Side-chain swaps in a minibinder against PAP11

Target, probable plastid-lipid-associated protein 11, chloroplastic (PAP11), from Arabidopsis thaliana: CSIFANPAQRAKRKLLELISEEDRGLRTQKDPKKRDEIVNAIESMTVIGRSSITTDDSLSATWRLLWTTEKEQLFIIEKAGLFGTTAGDVLQVIDVNKRILNNVITFPPDGVFFVRSDIDIASPQRVNFRFNSAVLRGKNWELPLPPFGKGWFENVYMDGEIRVAKDIRGDYLIVDRAPYNWTESFV

Starting design, a minibinder of 95 residues: SPETYLEQAKELLREAKELARQAKEEDRAGNYHEAVAKYLQAIFELFWATFELEHALEQETDPSRREQLERLIKELEDKVTEYMERAYQLSEKLG

The predicted pose of the binder on its target:
């Protein structure tokens, strides 16, 4: 570890350390002080990422959840045991050129819940989205669910490893680039 | 608000009851593809009803009402498990 890491690298390291044992946000829900510490670290990243373009081609990736405050996503993760499974990787799959966002929750070995959305770039850091459809899939079956919702998120910081976002509801999302690509075909 | 969460939960529960009735009817008729679909739809509604009730519980301060909400949440989670087990059994019959 370099003692000469620049301020941005130090702020990023601090954020990642703060979220590392938070069980993607499940523990944070029970700890307002920890939440405040993480949000303060996010604001530091927001300042660092200010004025950068975070909606270019480098946004296109399979992003893997590290931490969030979104109650619905956390509820699904927390309650996966009711379905006899556990939540695996939770993903955002973005293709800026095709204007697609898929939000994905995996339930190994064969389960997946995913929501298809259209996106458009509203500003250098803001993405608008609208849900098109949702699917719950198991080994031998698939259930389409009605789509609902629209909104926006702003990527307040992004680099080759992580992305930090805020959304219209005031929720936060921290993700890293997965070492694989996810597709809708059975995986 | 607590009232908003309770209203949302009531609507979801109404939908779940009807879907569960339909699932059981299809199950008895041997229409297992339809039964699984209806069970899963009922589970979806029950799951989100539980979500709304847990938020209502967070806002509730009266001990008696909190206990009532906790019992209802438990009942819904038990139904989710029950219907999921049946859906699994039926999907095995379909091969």
């Amino acid at each position: 570890c370099s003692i000469f890491a620049n301020p941005a690298q130090r702020a990023k390291r601090k954020l990642l350390e703060l979220i590392s044992e938070e069980d993607r946000g499940l523990r944070t829900q029970k700890d307002p002080k920890k939440r405040d510490e993480i949000v303060n670290a996010i604001e530091s990243m927001t300042v660092i990422g200010r004025s950068s373009i975070t909606t270019d081609d480098s946004l296109s990736a399979t992003w893997r959840l590290l931490w969030t405050t979104e109650k619905e996503q956390l509820f699904i993760i927390e309650k996966a045991g009711l379905f006899g499974t556990t939540a695996g990787d939770v993903l955002q799959v973005i293709d800026v050129n095709k204007r697609i966002l898929n939000n994905v929750i995996t339930f190994p070995p064969d389960g997946v819940f995913f929501v298809r959305s259209d996106i458009d770039i509203a500003s250098p850091q803001r993405v608008n989205f609208r849900f098109n459809s949702a699917v719950l899939r198991g080994k031998n079956w698939e259930l389409p669910l009605p789509p609902f919702g629209k909104g926006w998120f702003e990527n307040v910081y992004m680099d080759g490893e992580i992305r930090v976002a805020k959304d219209i509801r005031g929720d936060y999302l921290i993700v890293d680039r997965a070492p694989y690509n996810w597709t809708e075909s059975f995986v | 608000s607590p009232e908003t969460y309770l209203e949302q939960a009531k609507e979801l529960l109404r939908e779940a009851k009807e879907l569960a009735r339909q699932a059981k009817e299809e199950d008895r008729a041997g229409n297992y593809h339809e039964a699984v679909a209806k069970y899963l739809q009922a589970i979806f509604e029950l799951f989100w009803a539980t979500f709304e009730l847990e938020h209502a519980l967070e806002q509730e301060t009266d001990p008696s009402r909190r206990e009532q909400l906790e019992r209802l949440i438990k009942e819904l989670e038990d139904k989710v498990t029950e219907y999921m087990e049946r859906a699994y059994q039926l999907s095995e019959k379909l091969g």

The site on PAP11 had two parts. A helical stretch offered hydrophobic F75, I76, L82 and F83 among charged K71, E72 and K79, while a region of strands and loops presented N140, W141, E142, L143 and L145. The binder met both with its second helix, and its third helix lay against target K79, L82 and F83.

All structures were computed, not measured, as was each verdict on whether a swap strengthened, weakened or maintained binding. Each step modified the working design, meaning the best variant so far, and was compared with it.

1. E77->M came out far behind the starting design in the prediction and was dropped. From the binder's third helix, E77 had formed a salt bridge with target K79 and rested against target L82. Methionine could offer hydrophobic contact but no charge, and the variant could not be placed reliably on the target. The likely cause was the loss of an acidic partner for that lysine.

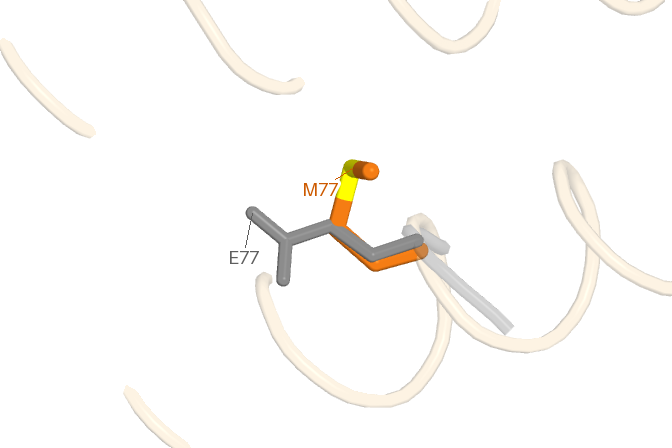
The E77->M swap, old side chain gray and new one orange, with the earlier binder overlaid on the new pose and no target residue (blue in other close-ups) near enough to draw. Here and below, any dashes link polar atoms that lie close in one sampled model; the text follows the consensus of the predictions, so the two can differ.

2. L40->Q + I43->M + T81->V left predicted binding about the same. On the binder's second helix, Q40 kept leucine's contact with target W141 and added target L143, while M43 took over the contact with target F83. Binder position 81 still only grazed target L82. Elsewhere, binder F44 reached target F113, binder T50 lost its contact with target F75, and binder E54 no longer sat near the like charge of target E78. Gains and losses may have cancelled, and the swaps were not kept.

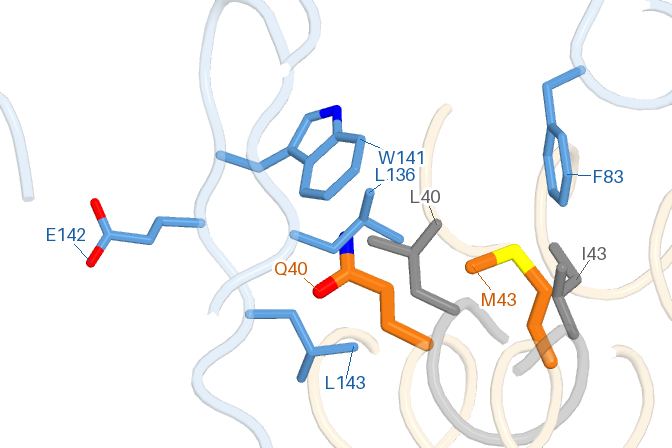
The L40->Q and I43->M swaps with target F83, L136, W141, E142 and L143.

3. L40->M + T50->S + G95->S was predicted to boost binding and became the working design. Binder M40 lay against target W141 as leucine had, and binder V36 now joined it there. The smaller S50 only brushed target F75, and S95, at the binder's tail, stayed at the fringe of target N140. A flexible methionine may have let the helix settle more closely around the tryptophan, although no swap was tested alone.

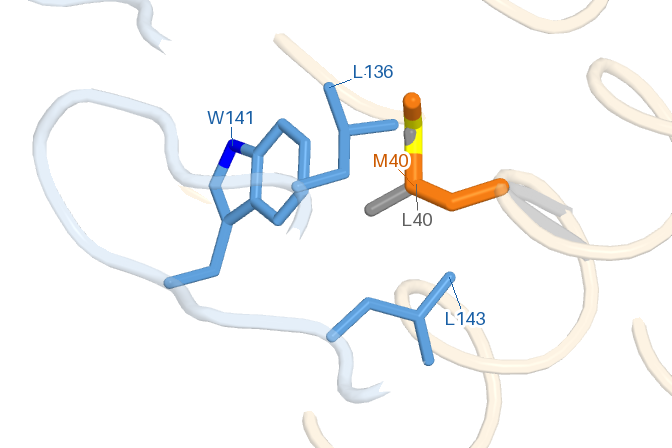
The L40->M swap with target L136, W141 and L143.

4. F47->T + F51->V + E77->F + S95->M was predicted to destabilize the complex severely and was set aside. Binder F47 had nestled among target F75, I76, K79 and F83, and binder F51 had covered target K71, E72 and F75. Small branched side chains could hardly fill the space of those rings, and binder position 77 again lost its charge. No dependable binding mode emerged. Given step 1, the missing acid might have been enough, so the cost of the other swaps remained unclear.

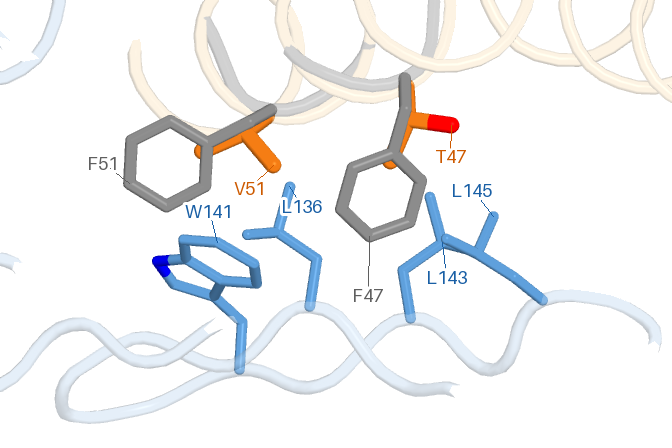
The F47->T and F51->V swaps with target L136, W141, L143 and L145, the earlier binder superimposed on the new pose.

5. With H33->F + F47->N + E92->H + S95->Y, the design fell far behind in the prediction and was not retained. The binder adopted a different pose, in which its N47 touched target E72 and hydrogen-bonded to target R169. Binder F33 met target W141, binder Y95 hydrogen-bonded to the target backbone from G81 to G84, and binder position 92 still had no lasting contact. Replacing a central aromatic ring with a small polar amide plausibly undid the original fit, and the new contacts apparently did not compensate.

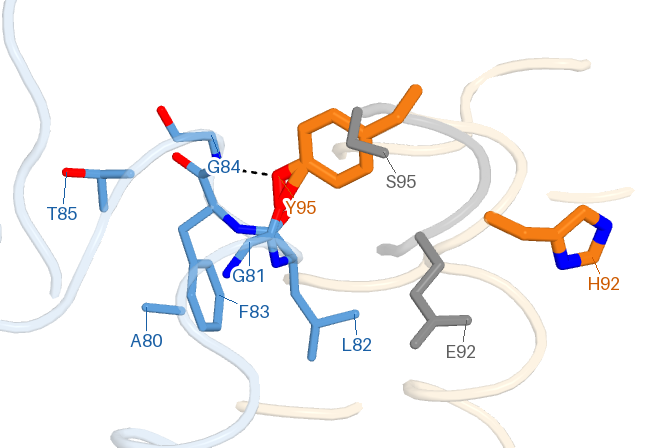
The S95->Y and E92->H swaps with target A80 through T85, the earlier binder overlaid on the new pose.

6. I43->K alone was predicted to diminish binding greatly and was discarded. Binder I43 had sat against target F83, whereas the lysine variant found no well-defined position on the target. Methionine had been accommodated here in step 2, so length seemed an unlikely problem. More probably, burying a charged amine beside the phenylalanine cost too much in lost hydration.

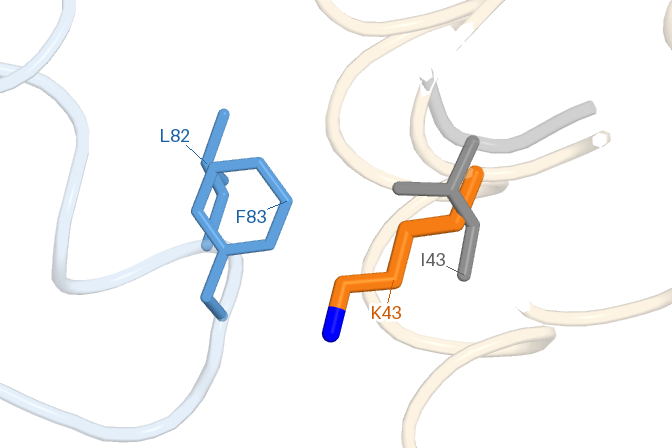
The I43->K swap with target L82 and F83.

7. S50->T + E54->M came out far behind in the prediction, leaving the working design as it was. Binder E54 had leaned on target F75 and formed a salt bridge with target K79, and the variant's placement was too uncertain to assign new contacts. Threonine at binder position 50 merely restored the starting residue, so suspicion fell mainly on the lost glutamate. As in step 1, an uncharged methionine had replaced a partner of target K79.

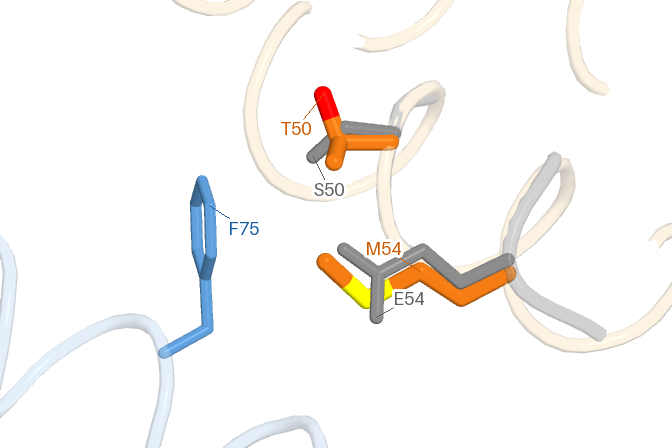
The E54->M and S50->T swaps with target F75, the earlier binder superimposed on the new pose.

8. M40->L + W48->M + S50->T was predicted to destabilize the complex greatly and was not carried forward. Binder W48 had covered target E72 and I76. In the rearranged complex, binder M48 lay against target A80, T85 and F107, binder L40 moved from target W141 to P146, and binder T50 met target W141. Only M48 was new, since the other swaps restored starting residues, but the contacts did not reveal why this combination shifted the pose.

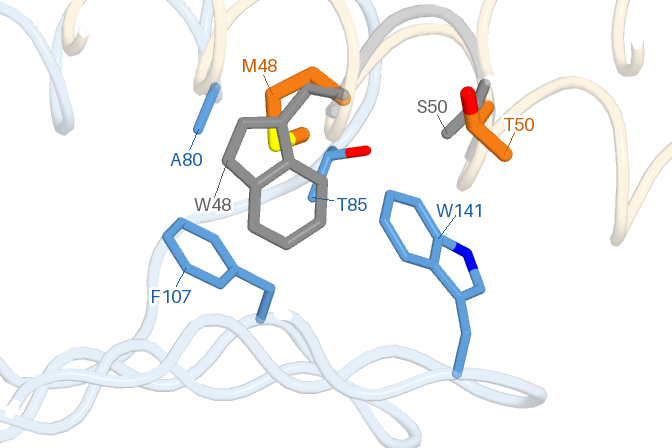
The W48->M and S50->T swaps with target A80, T85, F107 and W141, the earlier binder overlaid on the new pose.

9. H33->Y + A37->L + V80->I + T81->R came out ahead in the prediction, and all four swaps entered the working design. Where histidine had made no lasting contact, binder Y33 lay against target W141 and hydrogen-bonded to the backbone of target E142. Binder L37 reached target W141 and L143, which alanine had been too short to engage properly. On the third helix, I80 touched target L82 as well as F83, and R81 made fuller contact with target L82, presumably through its aliphatic stem. Binder L94 also met target N140, while binder H55 slipped from target K71. Larger side chains seemed to fill spare room on both parts of the site, though their individual shares were unknown.

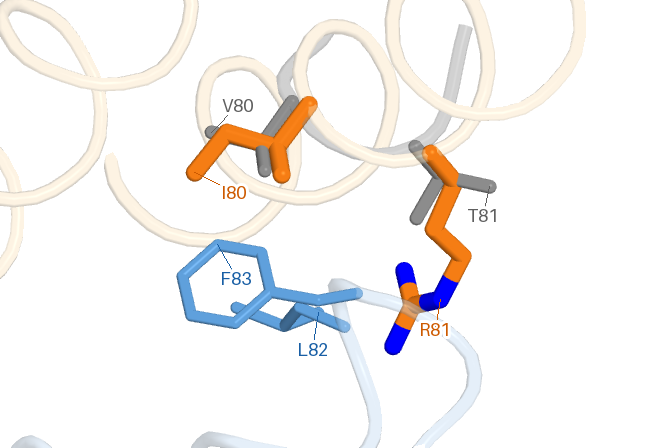
The V80->I and T81->R swaps with target L82 and F83.

10. V36->I + M84->F came out level in the prediction and was not adopted. Each position kept its partner, binder I36 on target W141 and binder F84 on target F83. Binder E58 gained a salt bridge with target K71 and binder S91 a hydrogen bond to target N140, but binder E54 drew near the like charge of target E78. Extra bulk at these existing contacts appeared to bring no net benefit.

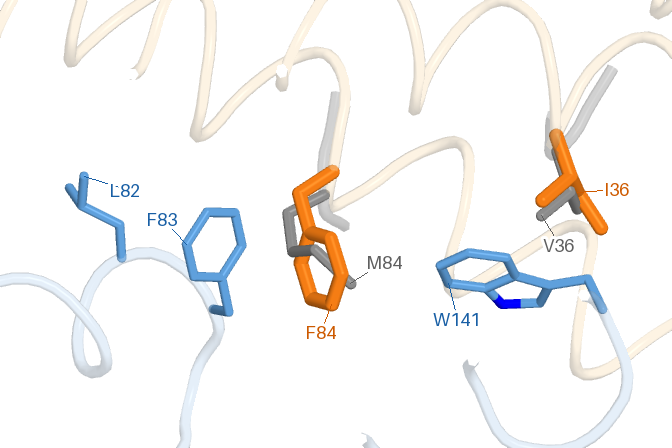
The M84->F and V36->I swaps with target L82, F83 and W141.

11. I80->V + R81->V was predicted to diminish binding sharply, so the working design stood. Binder I80 and R81 had together covered target L82, with I80 also on target F83, and the variant had no reliable docking arrangement. Shorter side chains may have left that patch poorly covered. Yet valines at both positions had been tolerated in step 2, so the penalty seemed to depend on the surrounding sequence, and the contacts did not explain its size.

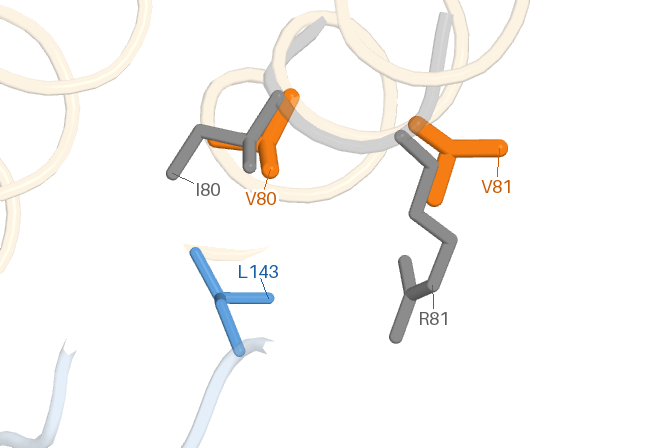
The I80->V and R81->V swaps with target L143, the earlier binder superimposed on the new pose.

12. W48->V made no appreciable difference to predicted binding, and tryptophan was retained. Binder V48 no longer reached target E72 or I76. Meanwhile, binder F47 added target L82 and binder H55 regained target K71, while binder Q41 lost target L143 and the backbone of binder S91 lost a hydrogen bond to target N140. The large ring therefore looked dispensable in this design, which cautioned against blaming step 8 simply on its removal.

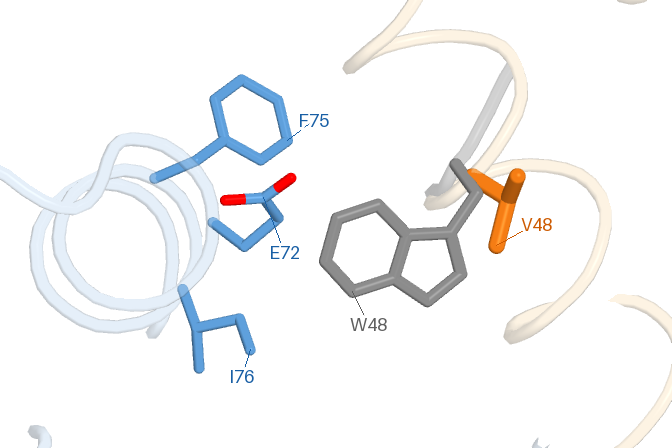
The W48->V swap with target E72, F75 and I76.

13. Y33->H + S50->R + I80->V landed far behind in the prediction and was dropped. No trustworthy pose was obtained. Two swaps reversed changes from step 9, putting at risk the contacts of binder Y33 with target W141 and E142, and of binder I80 with target L82. The other put a long, charged arginine where serine had skimmed target F75. Crowding or charge burial there was plausible, but could not be separated from the reversions.

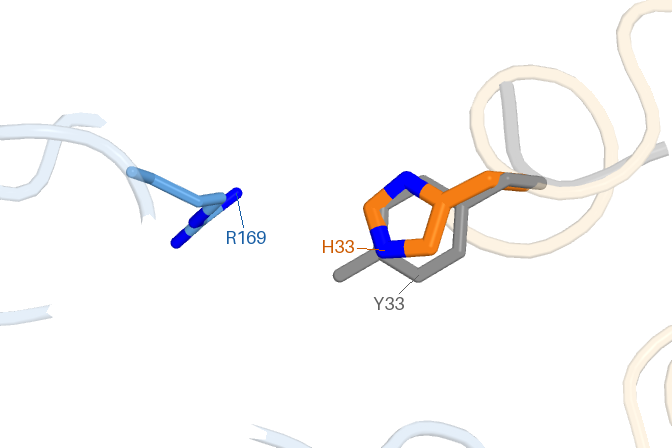
The Y33->H swap with target R169, the earlier binder overlaid on the new pose.

14. V36->L + H55->E was predicted to stabilize the complex and was taken into the working design. Binder L36 kept the contact with target W141, and binder E55 formed a salt bridge with target K71, which histidine had scarcely reached. Binder E58 paired with the same lysine. Hydrogen bonds appeared from binder Y88 to the backbone of target F83 and from binder S91 to target N140, although binder L94 lost contact with that asparagine. Better charge matching was a reasonable explanation, but the leucine may also have contributed.

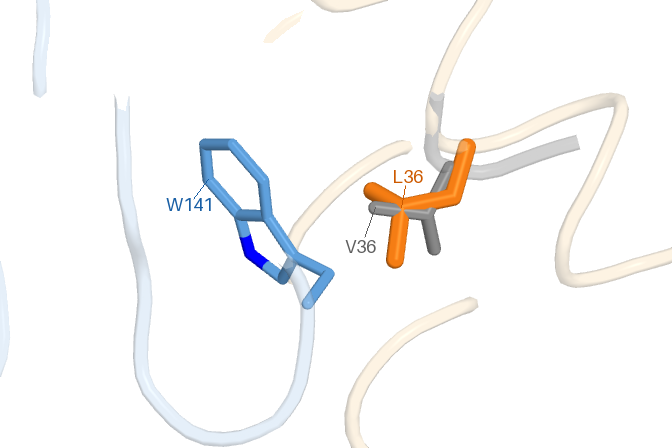
The V36->L swap with target W141.

15. L37->R + F47->Y + E54->W + S95->Y was predicted to diminish binding severely and was not kept. The variant could not be positioned with any certainty. It brought a charge to the contact between binder position 37 and target W141, added a hydroxyl to binder F47 in its largely hydrophobic seat, and removed the salt bridge from binder E54 to target K79. It also replaced binder S95, by then hydrogen-bonded to target N140. Any of these could have mattered.

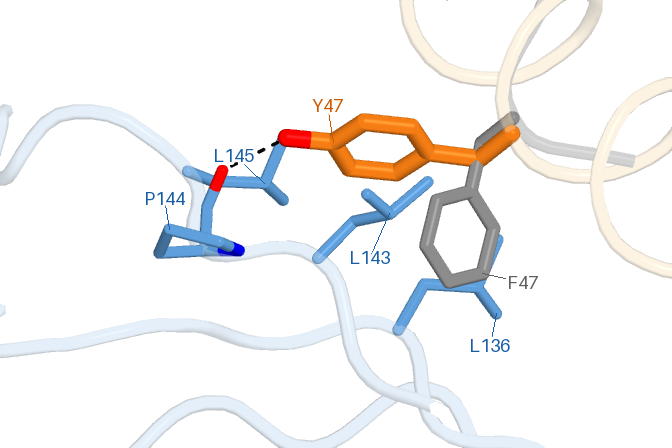
The F47->Y swap with target L136, L143, P144 and L145, the earlier binder superimposed on the new pose.

The best design overall was that of step 14, which came out far ahead of the start in the prediction and had a confidently modelled interface. It carried H33->Y + V36->L + A37->L + L40->M + T50->S + H55->E + V80->I + T81->R + G95->S.

Final design: SPETYLEQAKELLREAKELARQAKEEDRAGNYYEALLKYMQAIFELFWASFELEEALEQETDPSRREQLERLIKELEDKIREYMERAYQLSEKLS

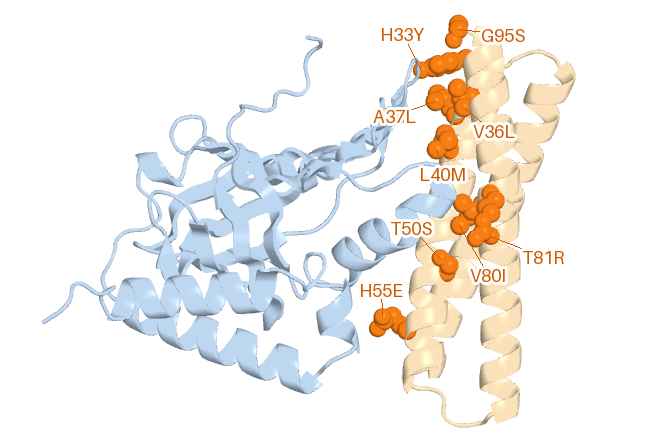
The whole final complex, with the target pale blue, the binder pale orange and side chains that differ from the start as orange spheres.

The predictions favored a hydrophobic center, with aromatic binder F47 and F51 around target F75, and nonpolar binder I43, I80 and M84 against target F83, beside the long R81 on target L82. They also favored surrounding target W141 with sizeable aromatic or aliphatic side chains at binder positions 33, 36, 37 and 40, while binder Q41 and F44 covered target L143 and L145. Acids suited the target's lysines: binder E54 and E77 for K79, and binder E55 and E58 for K71. Binder Y88, S91 and S95 added hydrogen bonds, and binder position 48 could do without its ring. The changes most clearly disfavored were removing the acid at binder position 77 and putting lysine at position 43. On the less direct evidence of combined swaps, the predictions also argued against replacing binder F47 or E54 and against shortening binder I80 and R81.